Replacement trials on a minibinder against a CheY-like chemotaxis protein

The target was a CheY-like chemotaxis protein from Syntrophobacteraceae, or possibly one domain of it.

Target sequence: MKKVWVVCEDCEFVERLHHAAGQLGLQTTVFSDLTTLAEAPSQDNPAIIFVDLDTSVPSEAQLVRTAALFPRTPLIALSRRTFHPELAQAFAQHLRVCLRKPVDMNEVSFWLRSFTRDAPS

Starting binder sequence: NRRRRRDLDDEDEEELIEAIELAASPLLNYYDDIEETKEKHGLPEKELKRLKRKLYEMYKRLLKDVKEHFPEMEDIIDEMFDDIKEKISGL

The two are predicted to dock like this:
């Protein structure tokens, strides 16, 4: 079973993501921050990881570590801004896309389909 | 006249260029993934139009955010974003 992991405190977005992922047969797991996500049991690699940059404000090192732990998993950022100079290396090397808030769920559904169609597993 | 900071200005410009190149990577990935999906699987016209609009909105917002962050560097920013605009104009 392919899984969607999300670090986001916006309960309405998480509910909408759960619904969209469920239509594709994907399970959603919510984490409070990247540290907790990095400590998750590694039995199941996620097909995609969403990270809200506004509320849990990760460091660049946390994003790099996450990418190293899940090297084949696309990381998708959620943010009110499109420019994060403090995270420049992570954006170039490890973030696949950044979705600007307010997030369009049709756009999320496109990315869910795109990455679960071709995801390794 | 303040000419003693010329080396610092050159280093600041190099940092700006690198920061823009790094920040534009997800935008270019967005474009590449749309193009790949269109080529390999096809896209309904309404969905393609929506994704093109989102891509252009991200481009304009990134340009605006970068100019707000580096207000003294407008000419270099405009030049780099003209190049980016050309790279994403193929849809």
């Amino acid at each position: 079973m392919k899984k969607v992991w999300v670090v986001c405190e916006d309960c309405e977005f998480v509910e909408r993501l759960h619904h969209a992922a469920g239509q594709l047969g994907l399970q959603t797991t919510v984490f409070s921050d990247l540290t907790t996500l990095a400590e998750a049991p590694s039995q199941d690699n996620p097909a995609i990881i969403f990270v809200d940059l506004d509320t849990s404000v990760p460091s660049e090192a946390q994003l790099v570590r996450t990418a190293a732990l899940f090297p084949r998993t696309p990381l998708i950022a959620l943010s009110r801004r499109t420019f994060h100079p403090e995270l420049a290396q992570a954006f170039a090397q490890h973030l696949r896309v950044c979705l600007r808030k307010p997030v369009d769920m049709n756009e999320v559904s496109f990315w869910l389909r795109s990455f679960t169609r071709d995801a390794p597993s | 006249n303040r000419r003693r900071r010329r080396d610092l200005d050159d280093e600041d410009e190099e940092e700006l260029i690198e920061a823009i190149e790094l920040a534009a990577s997800p935008l270019l990935n967005y474009y590449d993934d749309i193009e790949e999906t269109k080529e390999k699987h096809g896209l309904p016209e309404k969905e393609l139009k929506r994704l093109k609009r989102k891509l252009y909105e991200m481009y304009k917002r990134l340009l605006k955010d970068v100019k707000e962050h580096f207000p003294e560097m407008e000419d270099i920013i405009d030049e780099m974003f003209d190049d980016i605009k050309e790279k994403i104009s193929g849809l």

All structures and effects on binding described here came from computational prediction, and none was measured.

Trial 1 made the replacement L51I, which was classed as affinity-reducing in the prediction. Leu51, in the binder's second helix, lay against target Phe110, and isoleucine kept that contact, while binder Arg50 lost touch with target Asn106. Isoleucine branches closer to the backbone and may have fitted this spot less well. The starting design remained the parent sequence.

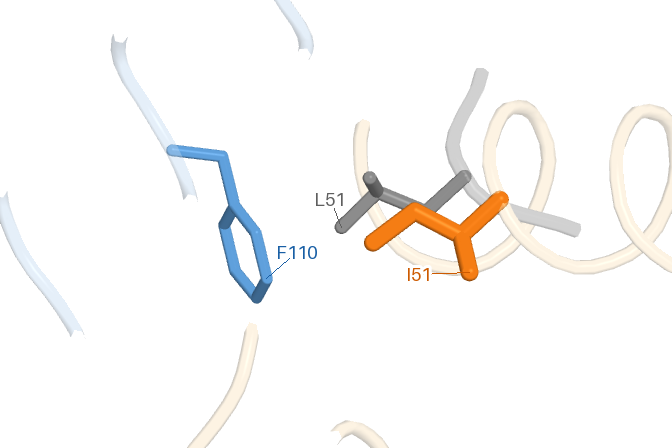
L51I beside target Phe110, with the old side chain in gray, the new one in orange and target residues in blue. Each close-up shows one of several predicted models, with close polar atoms joined by dashes; the description keeps to bonds found in a majority of the models.

In trial 2, P26F+V66F was examined. Predicted binding was greatly diminished. Pro26, in the binder's first helix, had rested on target Phe91 and Val97, and Val66, in the second, on target Phe83. The mutant could not be placed reliably on the target. Either new ring might have been too bulky for its site, and neither was kept.

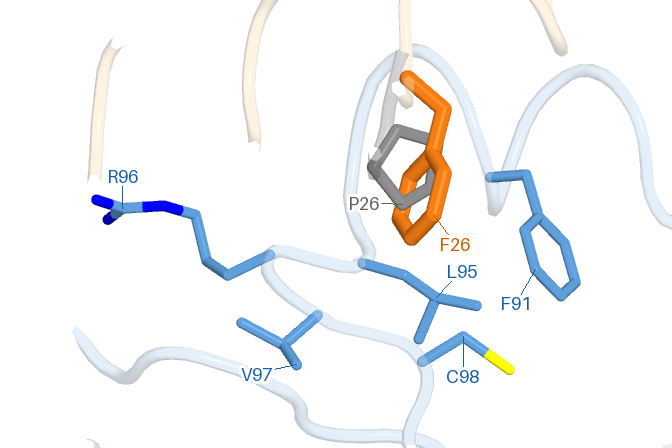
P26F with target Phe91, Val97 and nearby residues.

After H41F+R61Q in trial 3, the binder was expected to hold the target more tightly than the parent sequence did. Phenylalanine, late in the first helix, kept the histidine's contact with target Arg117. In the second helix, Arg61 had touched target Thr82 and Arg100, bringing like charges close together. Glutamine kept both contacts and hydrogen-bonded to Arg100. Relief of charge repulsion was a plausible cause of the gain, although the two replacements were not tested separately. Both entered the parent sequence.

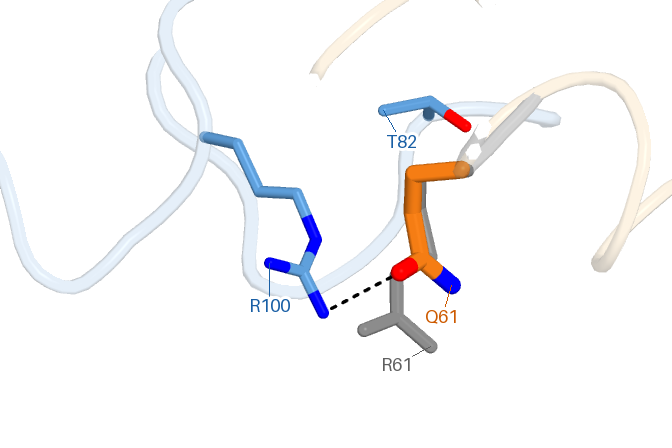
R61Q with target Thr82 and Arg100.

The trial 4 mutant, P26A+F41N, was predicted to be strongly affinity-reducing. It altered binder Pro26, against target Phe91 and Val97, and binder Phe41, against target Arg117, and no dependable bound arrangement emerged. Both new side chains offered less nonpolar surface, which may have mattered at either site. The pair was discarded.

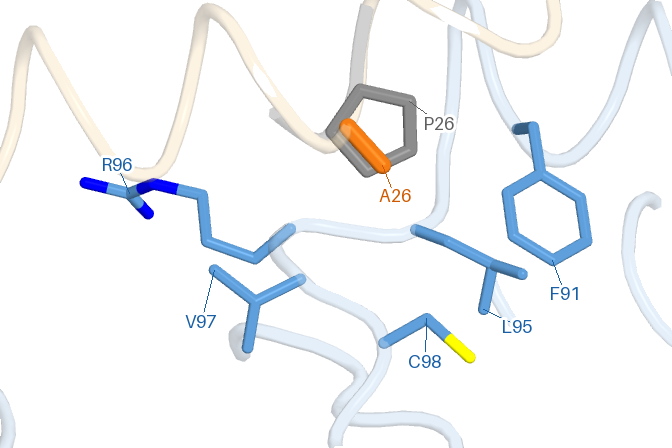
P26A with target Phe91, Val97 and their neighbors.

Trial 5 tested Y30Q+L62A, and modelled binding fell sharply. Tyr30, in the binder's first helix, had lain against target Val97, Glu107 and Trp111 and hydrogen-bonded to Glu107. Leu62, in the second, had covered target Thr82 and Phe83, with a backbone hydrogen bond to Thr82. The mutant's position on the target was uncertain, perhaps because so much packing surface was removed at once. The parent sequence stayed as it was.

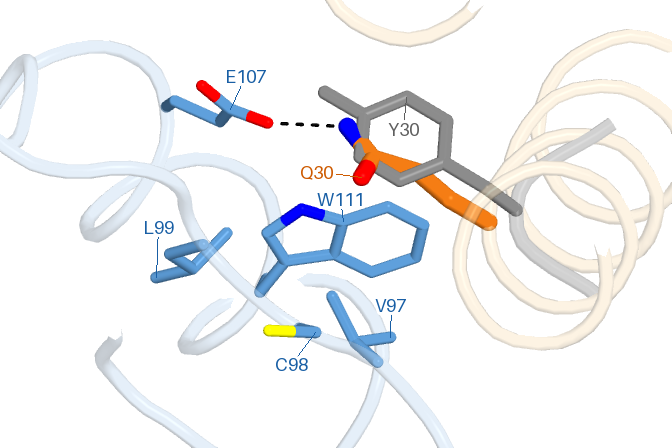
Y30Q with target Val97, Glu107 and Trp111.

With Y30R alone in trial 6, the predicted hold on the target was much looser than that of the parent sequence. Arginine still touched target Val97 and formed a salt bridge with Glu107, but lacked the tyrosine's contact with Trp111. Binder Pro26 also left target Val97, and binder Asn29 lost its packing and backbone hydrogen bond with target Arg96. Even with a further salt bridge from binder Arg50 to target Asp104, charge pairing apparently could not stand in for the aromatic ring. Tyr30 was retained.

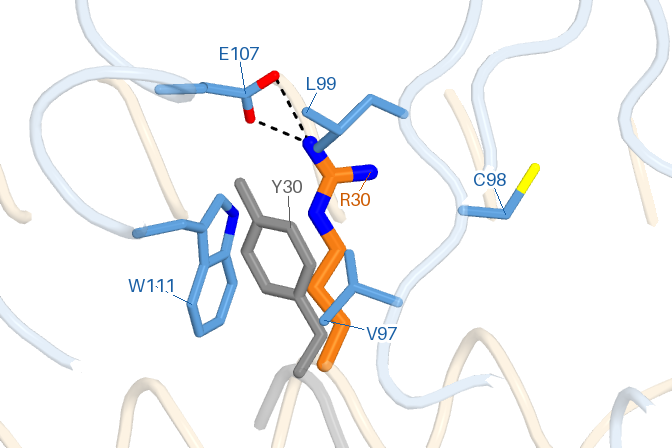
Y30R with target Val97, Glu107 and Trp111.

Trial 7, D65L, was classed as strongly affinity-reducing in the model. Asp65, in the binder's second helix, had hydrogen-bonded to target Thr82, including its backbone, while touching Phe83. Leucine kept only the Phe83 contact. Hydrogen bonds rearranged elsewhere, with binder Thr37 gaining one to target Ser114, for example. The carboxylate probably anchored this target loop in a way that a nonpolar side chain could not, and Asp65 stayed.

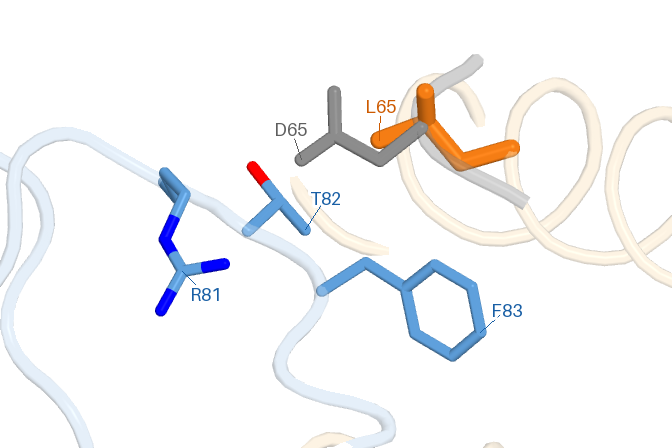
D65L with target Thr82 and Phe83.

Trial 8 examined L22V+Q61D. Computed binding was greatly weakened. Leu22, in the binder's first helix, had reached target Ala88, Gln89 and Ala92, and the shorter valine missed Gln89. Binder Ser25 also lost its contact with Ala92. Asp61 exchanged the glutamine's hydrogen bond to target Arg100 for a salt bridge and made a backbone hydrogen bond to target Thr82. These looked favorable, so lost packing may have been responsible, but the effects could not be separated. Neither replacement was kept.

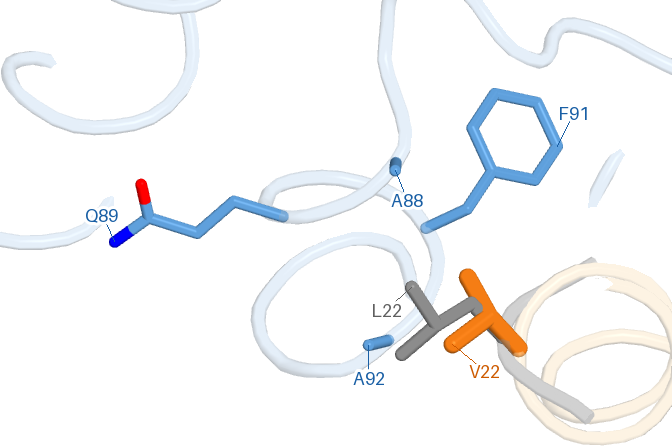
L22V with target Ala88, Gln89 and Ala92.

After T37V+M58F in trial 9, the binder was predicted to grip the target more tightly than the parent sequence. Valine, in the first helix, kept the threonine's contact with target Phe110 and replaced a hydroxyl with a methyl group, a reasonable match for an aromatic neighbor. Met58, in the second helix, had only grazed target Thr82 and Cys98, whereas phenylalanine sat firmly against them. Binder Asn29 gained a hydrogen bond to the backbone of target Phe91, while binder Leu22, Ser25 and Pro26 gave up some contacts. Better nonpolar packing at either replaced position could have explained the gain, and both were carried forward.

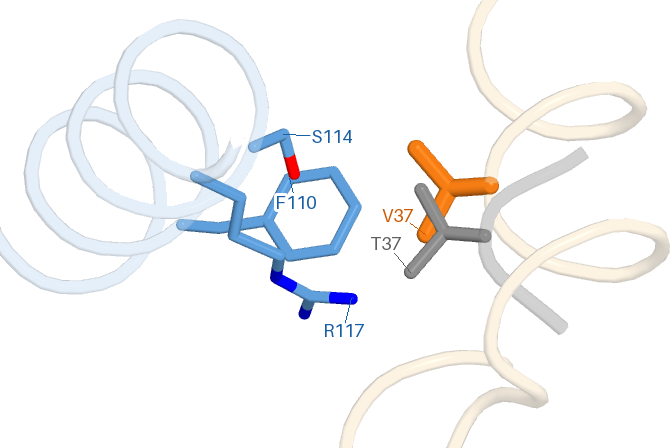
T37V with target Phe110, Ser114 and Arg117.

The trial 10 mutant, R50L, was predicted to be affinity-enhancing. Leucine, in the binder's second helix, touched target Asn106 just as arginine had, so the local contact did not explain the result. Elsewhere, target Trp111 gained a hydrogen bond from binder Tyr30 and packing from binder Leu51, and binder Glu36 formed a salt bridge with target Arg96. Binder Asn29 lost a hydrogen bond to the backbone of target Leu95, and binder His69 left target Pro85. The binder may have settled into a better overall fit. This became the parent sequence.

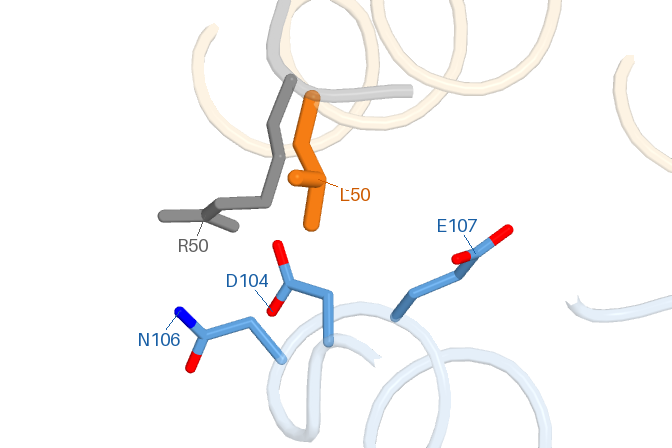
R50L with target Asp104, Asn106 and Glu107.

In trial 11, E35R+V66L was examined, and predicted binding dropped steeply. Position 35, in the binder's first helix, made no lasting target contact with either side chain. Leu66 touched target Phe83 as valine had, and binder Phe70 joined it there. However, binder Glu36, Glu47 and Leu51 lost their contacts with target Arg96, Phe110 and Trp111, respectively. The larger leucine may have shifted the binder, though an indirect effect of the charge reversal was also possible. Both were dropped.

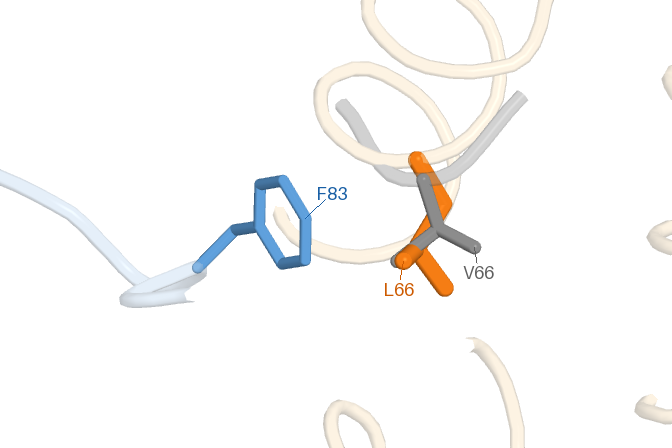
V66L beside target Phe83.

With F41L+L51M in trial 12, the binder was expected to hold on more loosely than the parent sequence. Binder Phe41 by then spanned target Arg117, Ala119 and Pro120, of which leucine reached only Arg117. Met51 kept the leucine's contacts with target Phe110 and Trp111 and added Glu107, but the hydrogen bond from binder Tyr30 to Trp111 and the salt bridge from binder Glu36 disappeared. Reduced coverage of the target's tail was one possible cause. The parent sequence was unchanged.

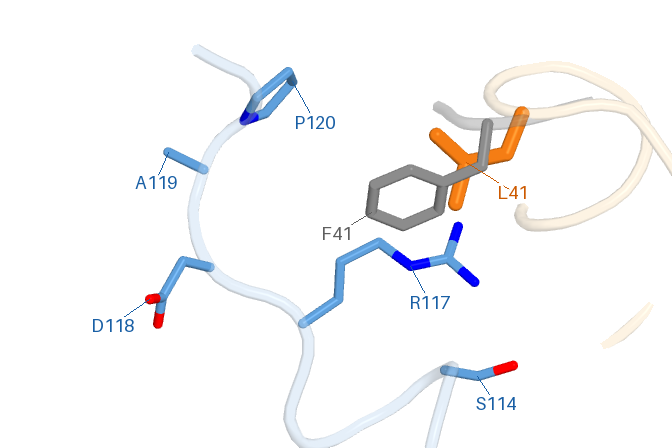
F41L with target Arg117, Ala119 and Pro120.

Trial 13, Y30F, was classed by the prediction as affinity-reducing. Removing the hydroxyl from binder Tyr30 abolished its hydrogen bonds to target Glu107 and Trp111. The ring still touched Trp111 but no longer Val97, and binder Leu51 and Phe58 lost contact with target Trp111 and Arg100, respectively. The loss was milder than the one seen earlier with arginine, suggesting that both ring and hydroxyl contributed. Tyrosine was kept.

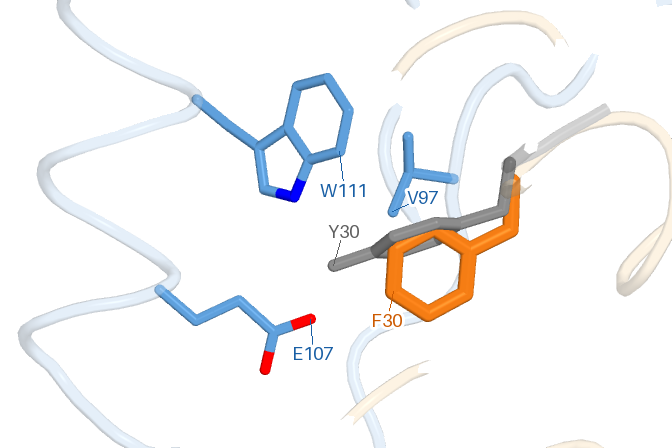
Y30F with target Val97, Glu107 and Trp111.

Trial 14 tested N29Q+L62M, which diminished modelled binding. The longer glutamine, in the binder's first helix, lay against target Arg96 and lacked the asparagine's hydrogen bond to the backbone of target Phe91. Met62 kept the leucine's packing and backbone hydrogen bond at target Thr82 but lost Phe83. The salt bridge from binder Glu36 also broke. Each replacement gave up a specific contact, so either could have been responsible, and neither was adopted.

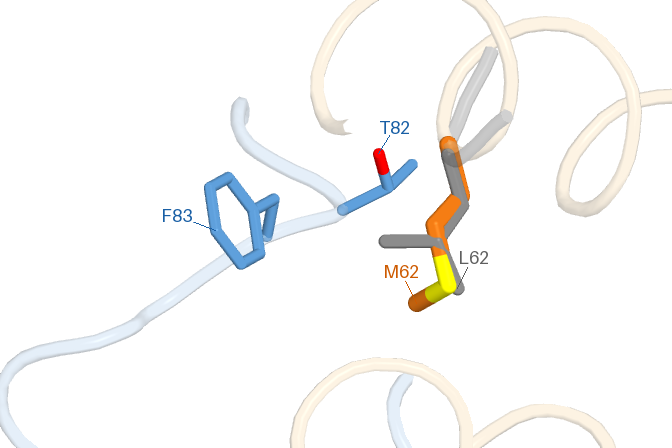
L62M with target Thr82 and Phe83.

After P26L+N29D in trial 15, the predicted grip was far looser than that of the parent sequence. Binder Pro26 had touched only target Phe91, and leucine extended to Val97 and Cys98 as well. Asp29 merely brushed target Ala92, and the hydrogen bond to the Phe91 backbone was gone, as would be expected if it needed the asparagine's amide as a donor. Binder Tyr30 also lost its hydrogen bond to target Trp111. The added packing did not rescue the pair, which was set aside.

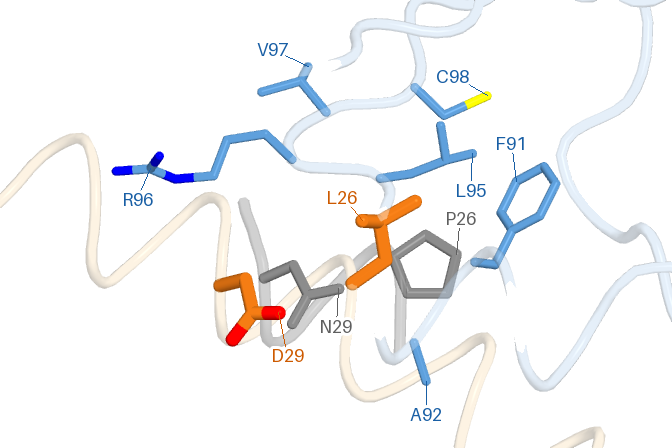
P26L+N29D with target Phe91, Ala92, Val97 and Cys98.

The trial 16 mutant, S25L+N29W, was computed to be affinity-reducing. Leu25, in the binder's first helix, touched target Ala92 as serine had. Trp29 lay against target Phe91 and Ala92 but made no hydrogen bond to the Phe91 backbone. Binder Leu22 came away from target Ala88 and Gln89, suggesting that the extra bulk displaced this stretch of helix. Neither replacement was retained.

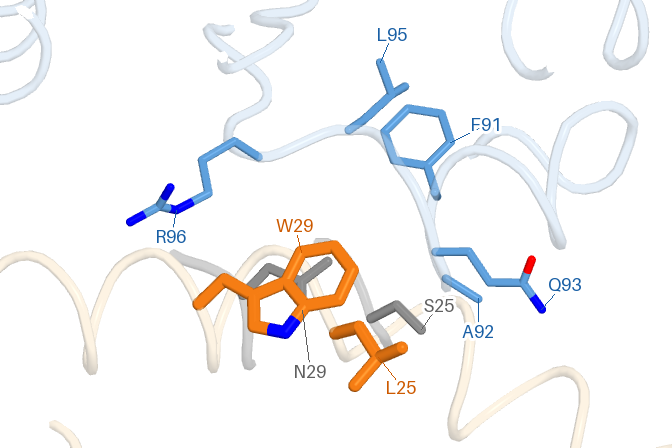
S25L+N29W with target Phe91, Ala92 and nearby residues.

In trial 17, L22D+Y30W was examined, and predicted binding was weakened. Binder Asp22 touched target Ala92 in place of the leucine's partners, Ala88 and Gln89. Binder Trp30 kept contact with target Val97 and Trp111 and reached Leu99, but lacked the tyrosine's hydrogen bonds to Glu107 and Trp111. Binder Asn29 and Glu36 lost their polar links too. Either the new charge or the larger ring could have accounted for the decline, and the pair was not kept.

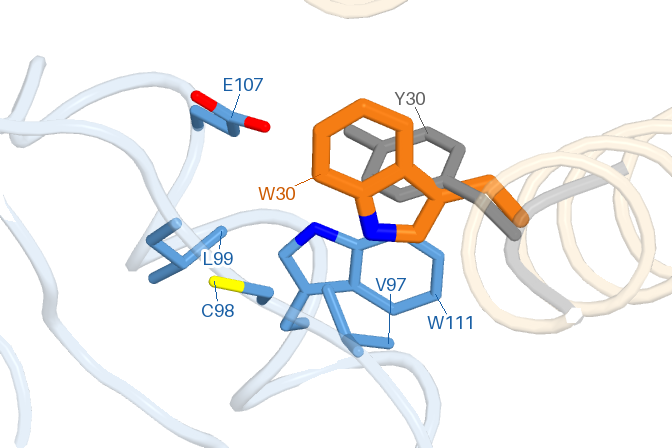
Y30W with target Val97, Leu99, Glu107 and Trp111.

The best design overall was the one from trial 10, carrying T37V+H41F+R50L+M58F+R61Q. It was predicted to bind far better than the starting design, and its interface was modelled with confidence.

Final binder sequence: NRRRRRDLDDEDEEELIEAIELAASPLLNYYDDIEEVKEKFGLPEKELKLLKRKLYEFYKQLLKDVKEHFPEMEDIIDEMFDDIKEKISGL

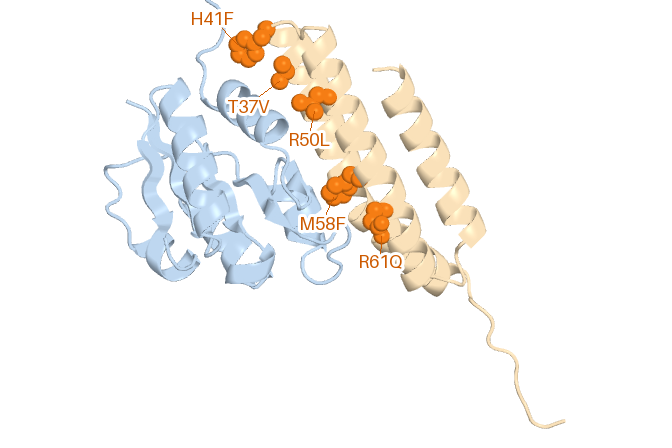
The final complex, with the target in pale blue, the binder in pale orange and side chains that differ from the start as orange spheres.

For this target, the predictions favored a two-helix face with nonpolar side chains over target Phe83, Phe91, Phe110 and Trp111, supported by well-placed polar groups. The clearest preferences, each from single replacements, were at binder positions 30, 50, 51 and 65. Tyrosine at 30 combined ring packing with hydrogen bonds to target Glu107 and Trp111, and aspartate at 65 bonded to target Thr82. Leucine was preferred to arginine at 50 and to isoleucine at 51.

Paired replacements gave weaker evidence in favor of binder Val37 against target Phe110, Phe41 along the target's tail, Phe58 against target Thr82 and Cys98, and a neutral, hydrogen-bonding Gln61 beside target Arg100. Every pair that altered binder Leu22, Pro26, Asn29, Leu62 or Val66 fared worse, which argued for keeping them. The final model also contained salt bridges, none tested directly, from binder Asp33 and Glu36 to target Arg96, Glu47 to target Arg113, and Lys54 to target Asp104.

The predictions argued against trading the hydrogen bonds of binder Tyr30 or Asp65 for nonpolar surface and, less firmly, against adding bulk at 25, 26, 29 or 66 or placing a positive charge beside target Arg100. A new salt bridge or extra contact was no guarantee of better predicted binding when established contacts were lost along with it.